Shaping an antibody against a RelE/ParE family toxin

This site asks a binder to cover a greasy patch while accommodating the charges around it. Helices display leucine, isoleucine and methionine among basic and acidic side chains, and a nearby strand offers backbone groups for hydrogen bonding. The target is a type II toxin-antitoxin system RelE/ParE family toxin from Lachnospiraceae. All structures here are computed, so every effect on binding is a prediction rather than a measurement.

Target sequence: MLNVDFYHKSNGECSVREYLDSLTPKLRTKMLRSIMLLEEFGTGLRMPYSGAIGDGIFELRSIVGNDITRVLYFFVEGNTAILTNGFTKKTQKTPAGKIKKANLYRTDYYMKNNSKE

Starting antibody Fv: VH: EVKLQESGAELVKPGASVKLSCKASGYTFTSYYIDWVKQRPGQGLEWIGNIDTEDGEINYNEKFKNKATLTVDTSSSTAYMQLSSLTSDDSAVYYCARRPTPESEDFTPAMDFWGQGTSVTVSS VL: DIVMTQSQKFMSTSVGDRVSITCKASQNGSIRVSWYQQKPGKSPKPLIYWVYFRATGVPDRFTGSRSGTDFTLTISNVQSEDLADYFCEQLRGLRGTFGAGTKLELK

Predicted complex (target, then binder):
């Protein structure tokens, strides 16, 4: 069973929590269920729930009607995944700006936890 | 309005059995598990187990698997817990509560509605 | 089996203070951690679901957080009505496990 945690900025802000709070209850619940599946299946979680988007960044997905909610994440040592940021898009392709944000958060995570590369 | 109505207080002798009831109303009974929780006076909460109200599948806390027996009657929307071989350690308030199934569109991991509790007193 | 440890049985506070109640899972925890409030003579009620999210009607002074296997319920600007017992619960699979509880009292 994979440990799943949210990335937090040094000031305590959490982009994923804020994103989930911004969703309707139905969208939030569906994404939280996808996070639960990530805990249960770990690296075995596959399409349509998860996919690699390159450079060690993965995308967790949830679909309700026309809305596709997405949360980006990466793996660290200790059987753990760190969720970085979320967004809602109708297109299949992950926006480059969201990938860039996830990579910035990953770099910050490793700098704060320098023994976990 | 969602409501879980538990049976009345029980005063019983050591070695006897008691059967507690939990009648549900205001929602689709078979869409939720019924969980049972023990609380001794001044103590914390102990999870006893739950029962799938649709197919009767039960999950017990190992501590209670030889003490409690969970059943449901879907026609009356009522869950039951029988406690056997009662001792003074069984004196407590017993709660029933509903817990959404993982497939529910409103799923949360918590027991969202609780009964009022049934007091069981075991005395000689 | 998971053990949920609330190491503080009692916590004393004053109205207006900030208090944090902790709960530690014995092994890798799940996001399926909830916090319950129980006032004297009443049934428990949920406060926080999914580690982070308030149940309907719960004031925003209640917040949940996590660091690894350590879970925290924080109450900012404590009010007299917040004096109660607080329990964490982890739902792993279909099985629930409670912490022993923390009683919040006025100084």
């Amino acid at each position: 069973m994979l440990n799943v945690d949210f990335y937090h900025k040094s000031n305590g802000e959490c982009s994923v929590r804020e994103y989930l709070d911004s969703l309707t209850p139905k969208l939030r619940t569906k994404m939280l269920r996808s996070i639960m599946l990530l805990e249960e299946f770990g690296t075995g979680l596959r399409m349509p729930y998860s996919g690699a988007i390159g450079d060690g960044i993965f995308e967790l997905r949830s679909i309700v009607g026309n809305d596709i909610t997405r949360v980006l994440y990466f793996f660290v040592e200790g059987n753990t995944a760190i969720l970085t940021n979320g967004f809602t898009k109708k297109t299949q392709k992950t926006p480059a700006g969201k990938i860039k944000k996830a990579n910035l958060y990953r770099t910050d995570y490793y700098m704060k936890n320098n023994s976990k590369e | 309005e969602v409501k879980l109505q538990e049976s009345g207080a029980e005063l019983v002798k050591p070695g006897a059995s008691v059967k507690l009831s939990c009648k549900a109303s205001g929602y689709t009974f078979t869409s939720y598990y019924i969980d049972w929780v023990k609380q001794r006076p001044g103590q914390g909460l102990e999870w006893i187990g739950n029962i799938d109200t649709e197919d009767g599948e039960i999950n017990y806390n190992e501590k209670f698997k030889n003490k409690a027996t969970l059943t449901v009657d879907t026609s009356s929307s009522t869950a039951y817990m029988q406690l056997s071989s009662l001792t003074s350690d069984d004196s407590a308030v017993y709660y029933c509560a509903r817990r959404p199934t993982p497939e529910s569109e409103d799923f949360t991991p918590a027991m969202d509605f609780w009964g009022q509790g049934t007091s069981v007193t075991v005395s000689s | 089996d998971i053990v949920m440890t609330q190491s503080q049985k009692f916590m004393s506070t004053s109205v207006g203070d900030r208090v944090s109640i902790t709960c530690k899972a014995s092994q890798n925890g799940s996001i399926r951690v909830s916090w319950y409030q129980q006032k004297p003579g009443k049934s428990p009620k949920p406060l926080i679901y999914w580690v982070y999210f308030r149940a309907t009607g719960v004031p925003d002074r209640f917040t949940g957080s996590r660091s690894g296997t350590d879970f925290t319920l924080t109450i900012s600007n404590v009010q007299s009505e917040d004096l109660a017992d607080y329990f964490c619960e982890q739902l792993r699979g279909l099985r629930g496990t409670f912490g022993a509880g923390t009683k919040l009292e006025l100084k």

Antibody residues are marked HC (heavy chain) or LC (light chain), and unmarked residues belong to the toxin. Numbering runs sequentially along each chain instead of following an antibody scheme. Each mutant is compared with the parent sequence, meaning the best design so far.

The first mutant combines I to T at LC position 31 with W to Y at LC position 50. The isoleucine lies against I35 and E39, hydrogen bonding to E39 through its backbone, while the tryptophan rests on L32. The pair is predicted to be deleterious, and the parent sequence stays. No reliable bound structure emerges, but both substitutions remove nonpolar surface that may be needed to cover the helix.

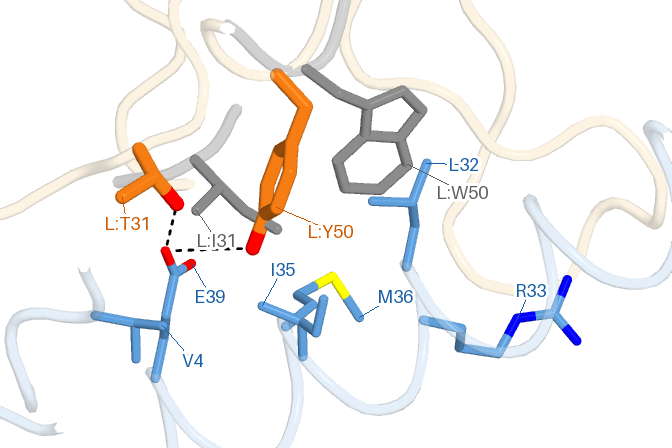
LC I31 to T and LC W50 to Y near L32, I35, M36 and E39, with old side chains gray, new ones orange and toxin residues blue. These views use one predicted model apiece and draw its polar contacts as dashes; some don't hold up in repeat predictions, and the text doesn't count them.

In CDR-H3, S to T at HC position 104 accompanies F to V at HC position 107. The serine grazes R33, and the phenylalanine lightly meets T29, R33 and M36. This mutant is predicted to be deleterious and is dropped. Its placement is uncertain, though valine may be too short to replace the ring.

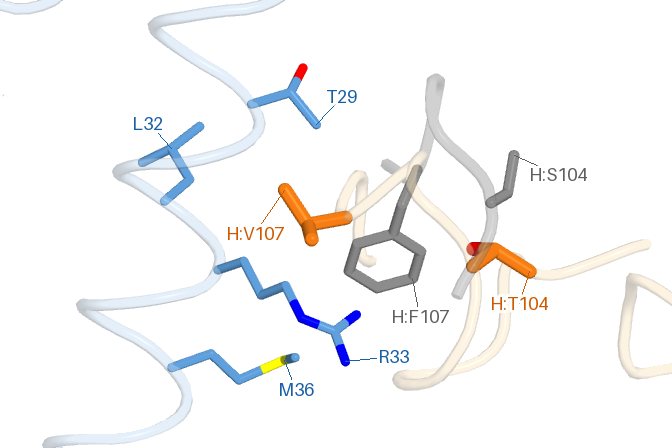
HC F107 to V and HC S104 to T beside T29, L32, R33 and M36.

Next come S to M at HC position 104, at the edge of R33, and Y to H at LC position 52, whose ring contacts F6 and R17. The predicted effect is deleterious, leaving the parent sequence unchanged. The new contacts cannot be trusted, but the smaller, more polar histidine may cover F6 less well.

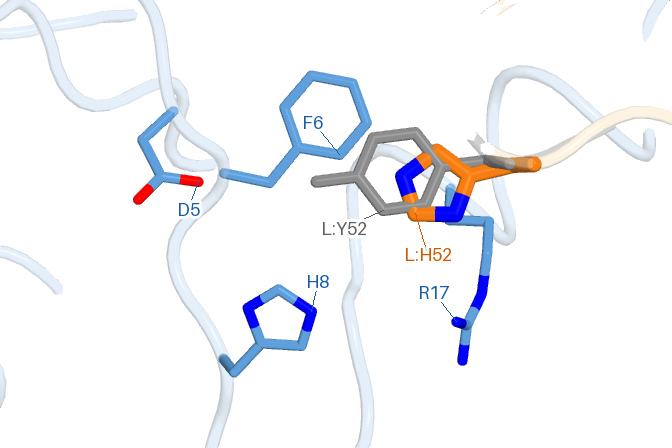
LC Y52 to H among D5, F6, H8 and R17.

Y to L at LC position 52 is paired with F to G at LC position 53. The tyrosine touches F6 and R17, and the phenylalanine spans R17, L20, D21, R28 and L32. Predicted to be deleterious, the pair is discarded. The complex is poorly defined, and removing neighboring rings plausibly strips too much packing from CDR-L2.

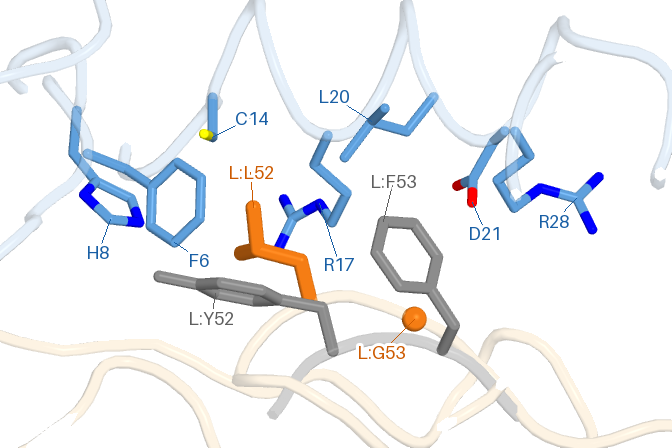
LC Y52 to L and LC F53 to G near F6, R17, L20, D21 and R28.

Another mutant makes I to V at LC position 31, beside I35 and E39, and F to P at LC position 53, on the patch around L20. It is predicted to be deleterious and is set aside. No dependable geometry is available, although valine shortens the side chain's reach and proline could distort its loop.

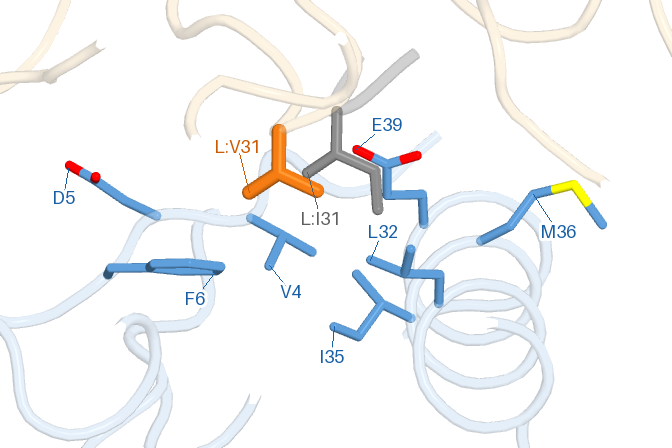
LC I31 to V near V4, F6, I35 and E39.

E to D at HC position 103 comes with G to N at LC position 29. The glutamate only brushes R33, as the glycine does N3 and E39. Together they are predicted to be deleterious, and neither is kept. The binding mode is unresolved, and such faint original contacts do not explain the result.

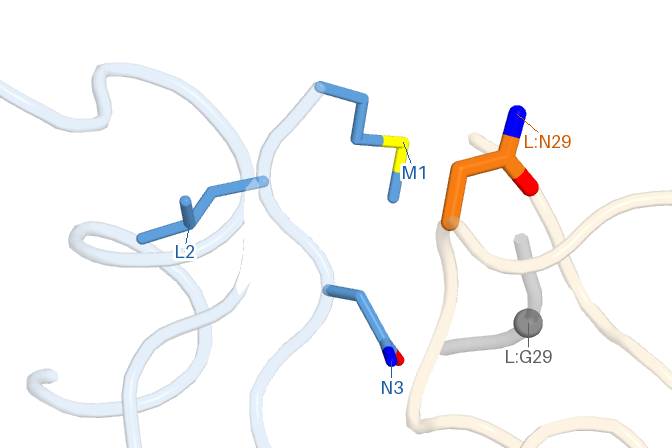
LC G29 to N near M1, L2 and N3, with the mutant laid onto the parent's pose.

F to R at LC position 53 replaces the ring lying between R17, L20 and R28, while R to K at LC position 92 alters a contact with M1. The prediction is deleterious, so the starting design remains the parent sequence. The model gives no firm placement, but a positive charge beside the toxin's arginines could be repelled.

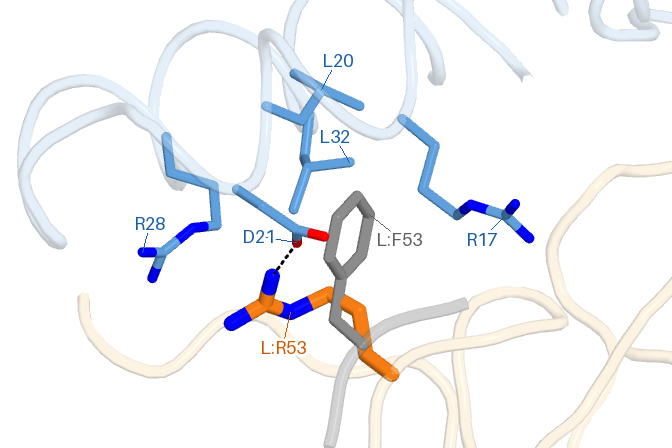
LC F53 to R among R17, L20, D21, R28 and L32.

The same ring changes by F to L at LC position 53, alongside D to N at HC position 106, which has no consistent toxin contact. This combination is predicted to be beneficial and becomes the parent sequence. Leucine retains R17 and L20, and asparagine meets P25. HC E103 gains a salt bridge to R33, HC E105 gains a backbone hydrogen bond to T29, and HC P102 trades its bond to R33 for contact with M36. LC I31 loses its packing against I35 and E39. Leucine may preserve enough nonpolar contact while the neutral amide lets CDR-H3 settle, but their contributions cannot be separated.

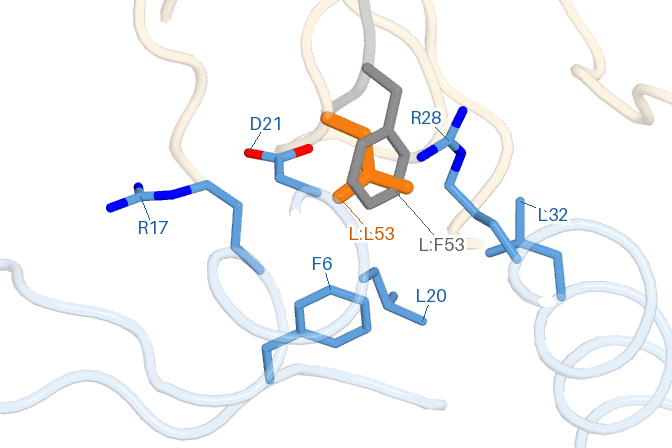
LC F53 to L near F6, R17, L20, R28 and L32.

On this background, P to E at HC position 102 joins S to V at HC position 104. The proline sits against M36, and the serine skims T29. The mutant is predicted to be strongly deleterious and is not retained. With no credible bound structure to inspect, a disturbed CDR-H3 shape is only a guess.

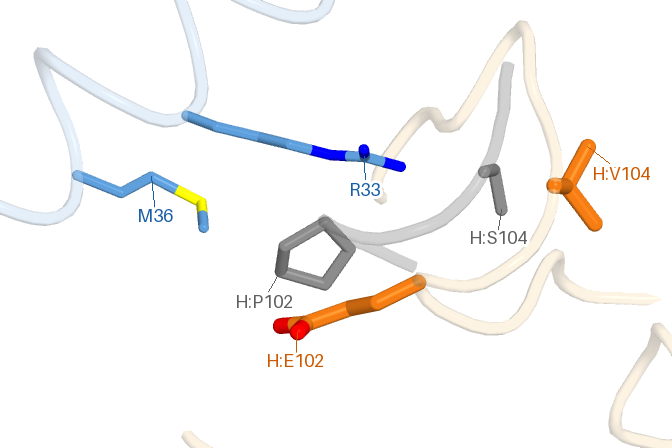
HC P102 to E and HC S104 to V beside R33 and M36.

P to E at HC position 102, the M36 contact, now comes with G to I at LC position 29, which lightly touches N3. These substitutions are predicted to be beneficial, and both carry forward. The glutamate's backbone hydrogen bonds to R33, while the isoleucine finds no stable partner. LC S30 gains contact with N3 and a bond to the V4 backbone, and LC R66 forms a salt bridge with D5. The HC E103 bridge to R33 and the LC I31 bond to E39 disappear. CDR-L1 may now sit better along the strand. The comparison also casts suspicion on valine at HC position 104 in the preceding mutant, without proving it responsible.

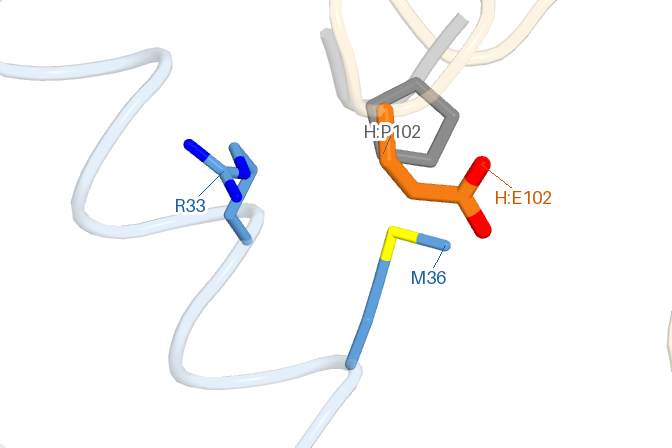
HC P102 to E beside R33 and M36.

N to I at HC position 106 is combined with W to E at LC position 50. In the current parent sequence, the asparagine grazes P25 and T29, and the tryptophan covers L32, I35 and M36. The change is predicted to be deleterious and is dropped. Isoleucine contacts P25, but glutamate hardly reaches L32. A likely cost is exchanging a broad ring for a charge on a hydrophobic surface.

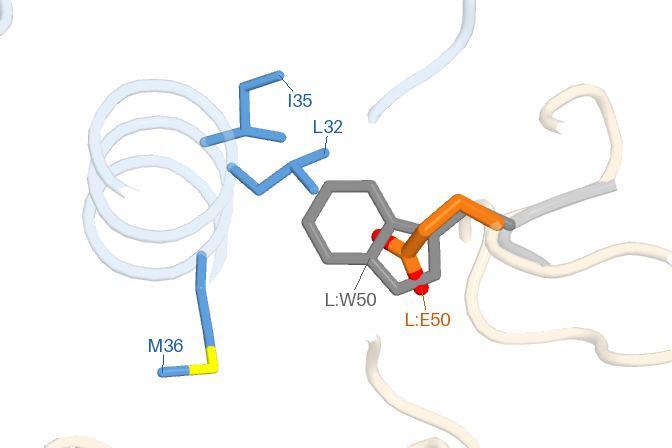
LC W50 to E facing L32, I35 and M36.

S to T at LC position 30 accompanies Y to V at LC position 52. The serine touches N3 and hydrogen bonds to E39 and the V4 backbone; the tyrosine bonds to D5 and lies against F6, H8 and R17. A strongly deleterious effect is predicted, so the parent sequence stands. Threonine keeps just a glancing contact with E39, valine retains only F6 and R17, and LC R32 loses its salt bridge to E39. The broken polar network probably accounts for much of the cost.

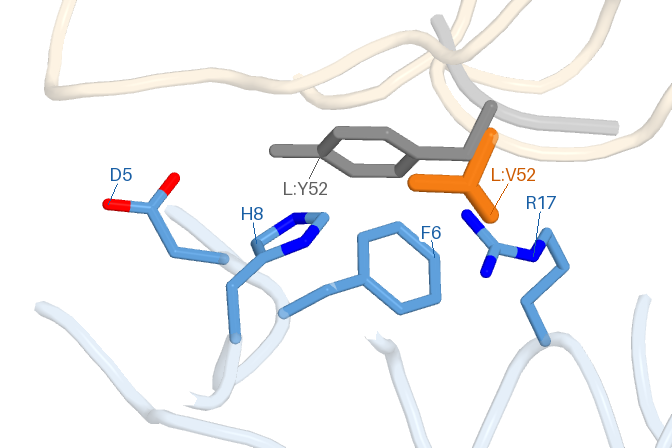
LC Y52 to V among D5, F6, H8 and R17.

E to G at HC position 105 replaces a residue whose backbone bonds to T29, and V to L at LC position 33 changes one with no lasting toxin contact. The mutant is predicted to be beneficial and takes over as the parent sequence. Glycine only brushes P25, K26 and T29, and leucine stays uninvolved. LC N28 gains contact with N3, while LC I31 loses D5. These contacts do not explain the gain, which might reflect loop flexibility or internal packing.

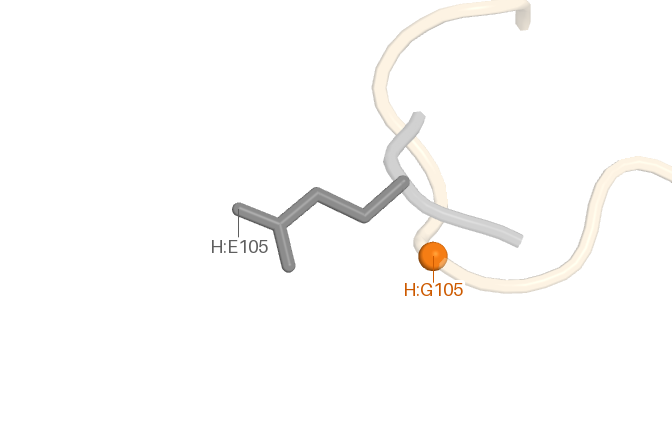
HC E105 to G, with no toxin residue near enough to be drawn.

T to S at HC position 101, which has no regular toxin partner, comes with I to L at LC position 31. That isoleucine now touches F6 and shares a backbone-to-backbone hydrogen bond with V4. The pair is predicted to be deleterious and is not adopted. Leucine lies against V4 and F6 without that bond, and LC R92 loses its bonds to L2 and N3. New contacts, including LC R32 with M36, apparently do not compensate.

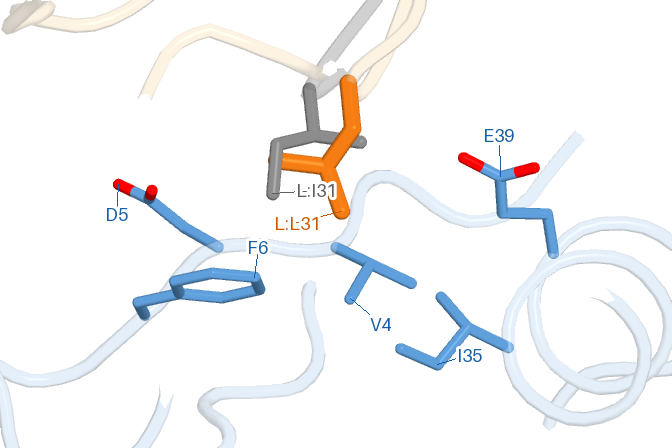
LC I31 to L near V4, D5, F6, I35 and E39.

G to D at HC position 105, loosely beside P25, K26 and T29, is tried with I to L at LC position 31, the partner of V4 and F6. This is predicted to be strongly deleterious, and the parent sequence is kept. Aspartate restores a backbone bond to T29, but leucine again lacks the V4 bond, HC N106 leaves P25 and HC F107 leaves L32. Glycine may allow a loop shape that seats those HC neighbors.

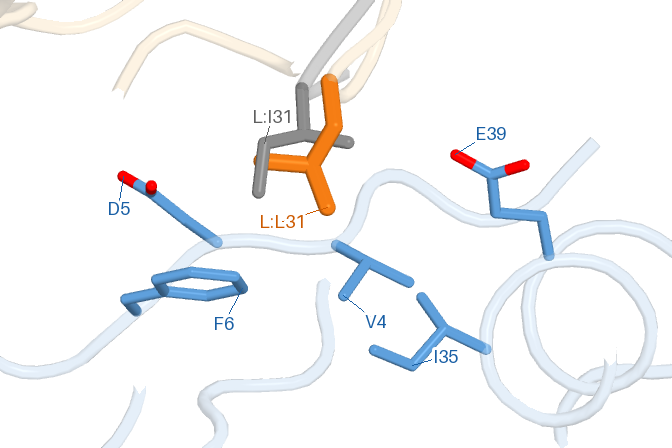
LC I31 to L with V4, D5, F6, I35 and E39 drawn.

I to T at HC position 58, which makes no persistent toxin contact, also joins I to L at LC position 31, beside V4 and F6. The outcome is predicted to be strongly deleterious, and neither substitution is kept. Threonine finds no toxin partner, and leucine touches V4 and F6 without the backbone bond. HC F107 loses L32, and LC W50 loses I35. The recurring loss of the V4 bond suggests that β-branched isoleucine better supports this backbone, although leucine is never tested alone.

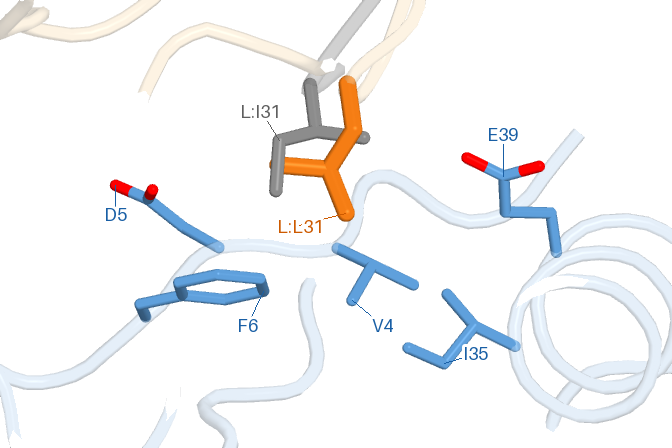
LC I31 to L beside V4, D5, F6, I35 and E39.

The best design carries P to E at HC position 102, E to G at HC position 105, D to N at HC position 106, G to I at LC position 29, V to L at LC position 33 and F to L at LC position 53. Together they are predicted to be strongly beneficial relative to the start, and the interface is modeled with confidence.

Final sequence: VH: EVKLQESGAELVKPGASVKLSCKASGYTFTSYYIDWVKQRPGQGLEWIGNIDTEDGEINYNEKFKNKATLTVDTSSSTAYMQLSSLTSDDSAVYYCARRPTEESGNFTPAMDFWGQGTSVTVSS VL: DIVMTQSQKFMSTSVGDRVSITCKASQNISIRLSWYQQKPGKSPKPLIYWVYLRATGVPDRFTGSRSGTDFTLTISNVQSEDLADYFCEQLRGLRGTFGAGTKLELK

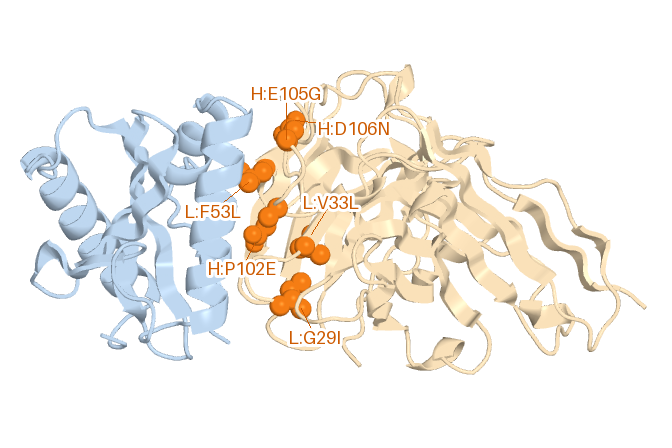
The final complex, with the toxin pale blue, the antibody pale orange and side chains that differ from the start shown as orange spheres.

The predictions favor nonpolar cover for the toxin's helices: a broad ring at LC W50 over L32, I35 and M36, another at HC F107 against T29, L32 and M36, and an aliphatic LC L53 beside R17 and L20. LC Y52 supplies both a ring for F6, H8 and R17 and a hydrogen bond to D5. Around the strand and E39, they favor precise polar contacts, with small LC S30 bonding to V4 and E39, LC I31 pairing with the V4 backbone, LC R66 bridging to D5, and LC R32 and LC R92 bridging to E39. In CDR-H3, they favor the combination of HC E102 at R33, flexible HC G105 and neutral HC N106 at P25.

Because the substitutions come in pairs, warnings about single positions remain inferences. The predictions argue against a charge at LC position 50 or 53, glycine or proline at LC position 53, shrinking LC W50, LC Y52 or HC F107, enlarging HC S104, and replacing LC I31 even with a close chemical relative.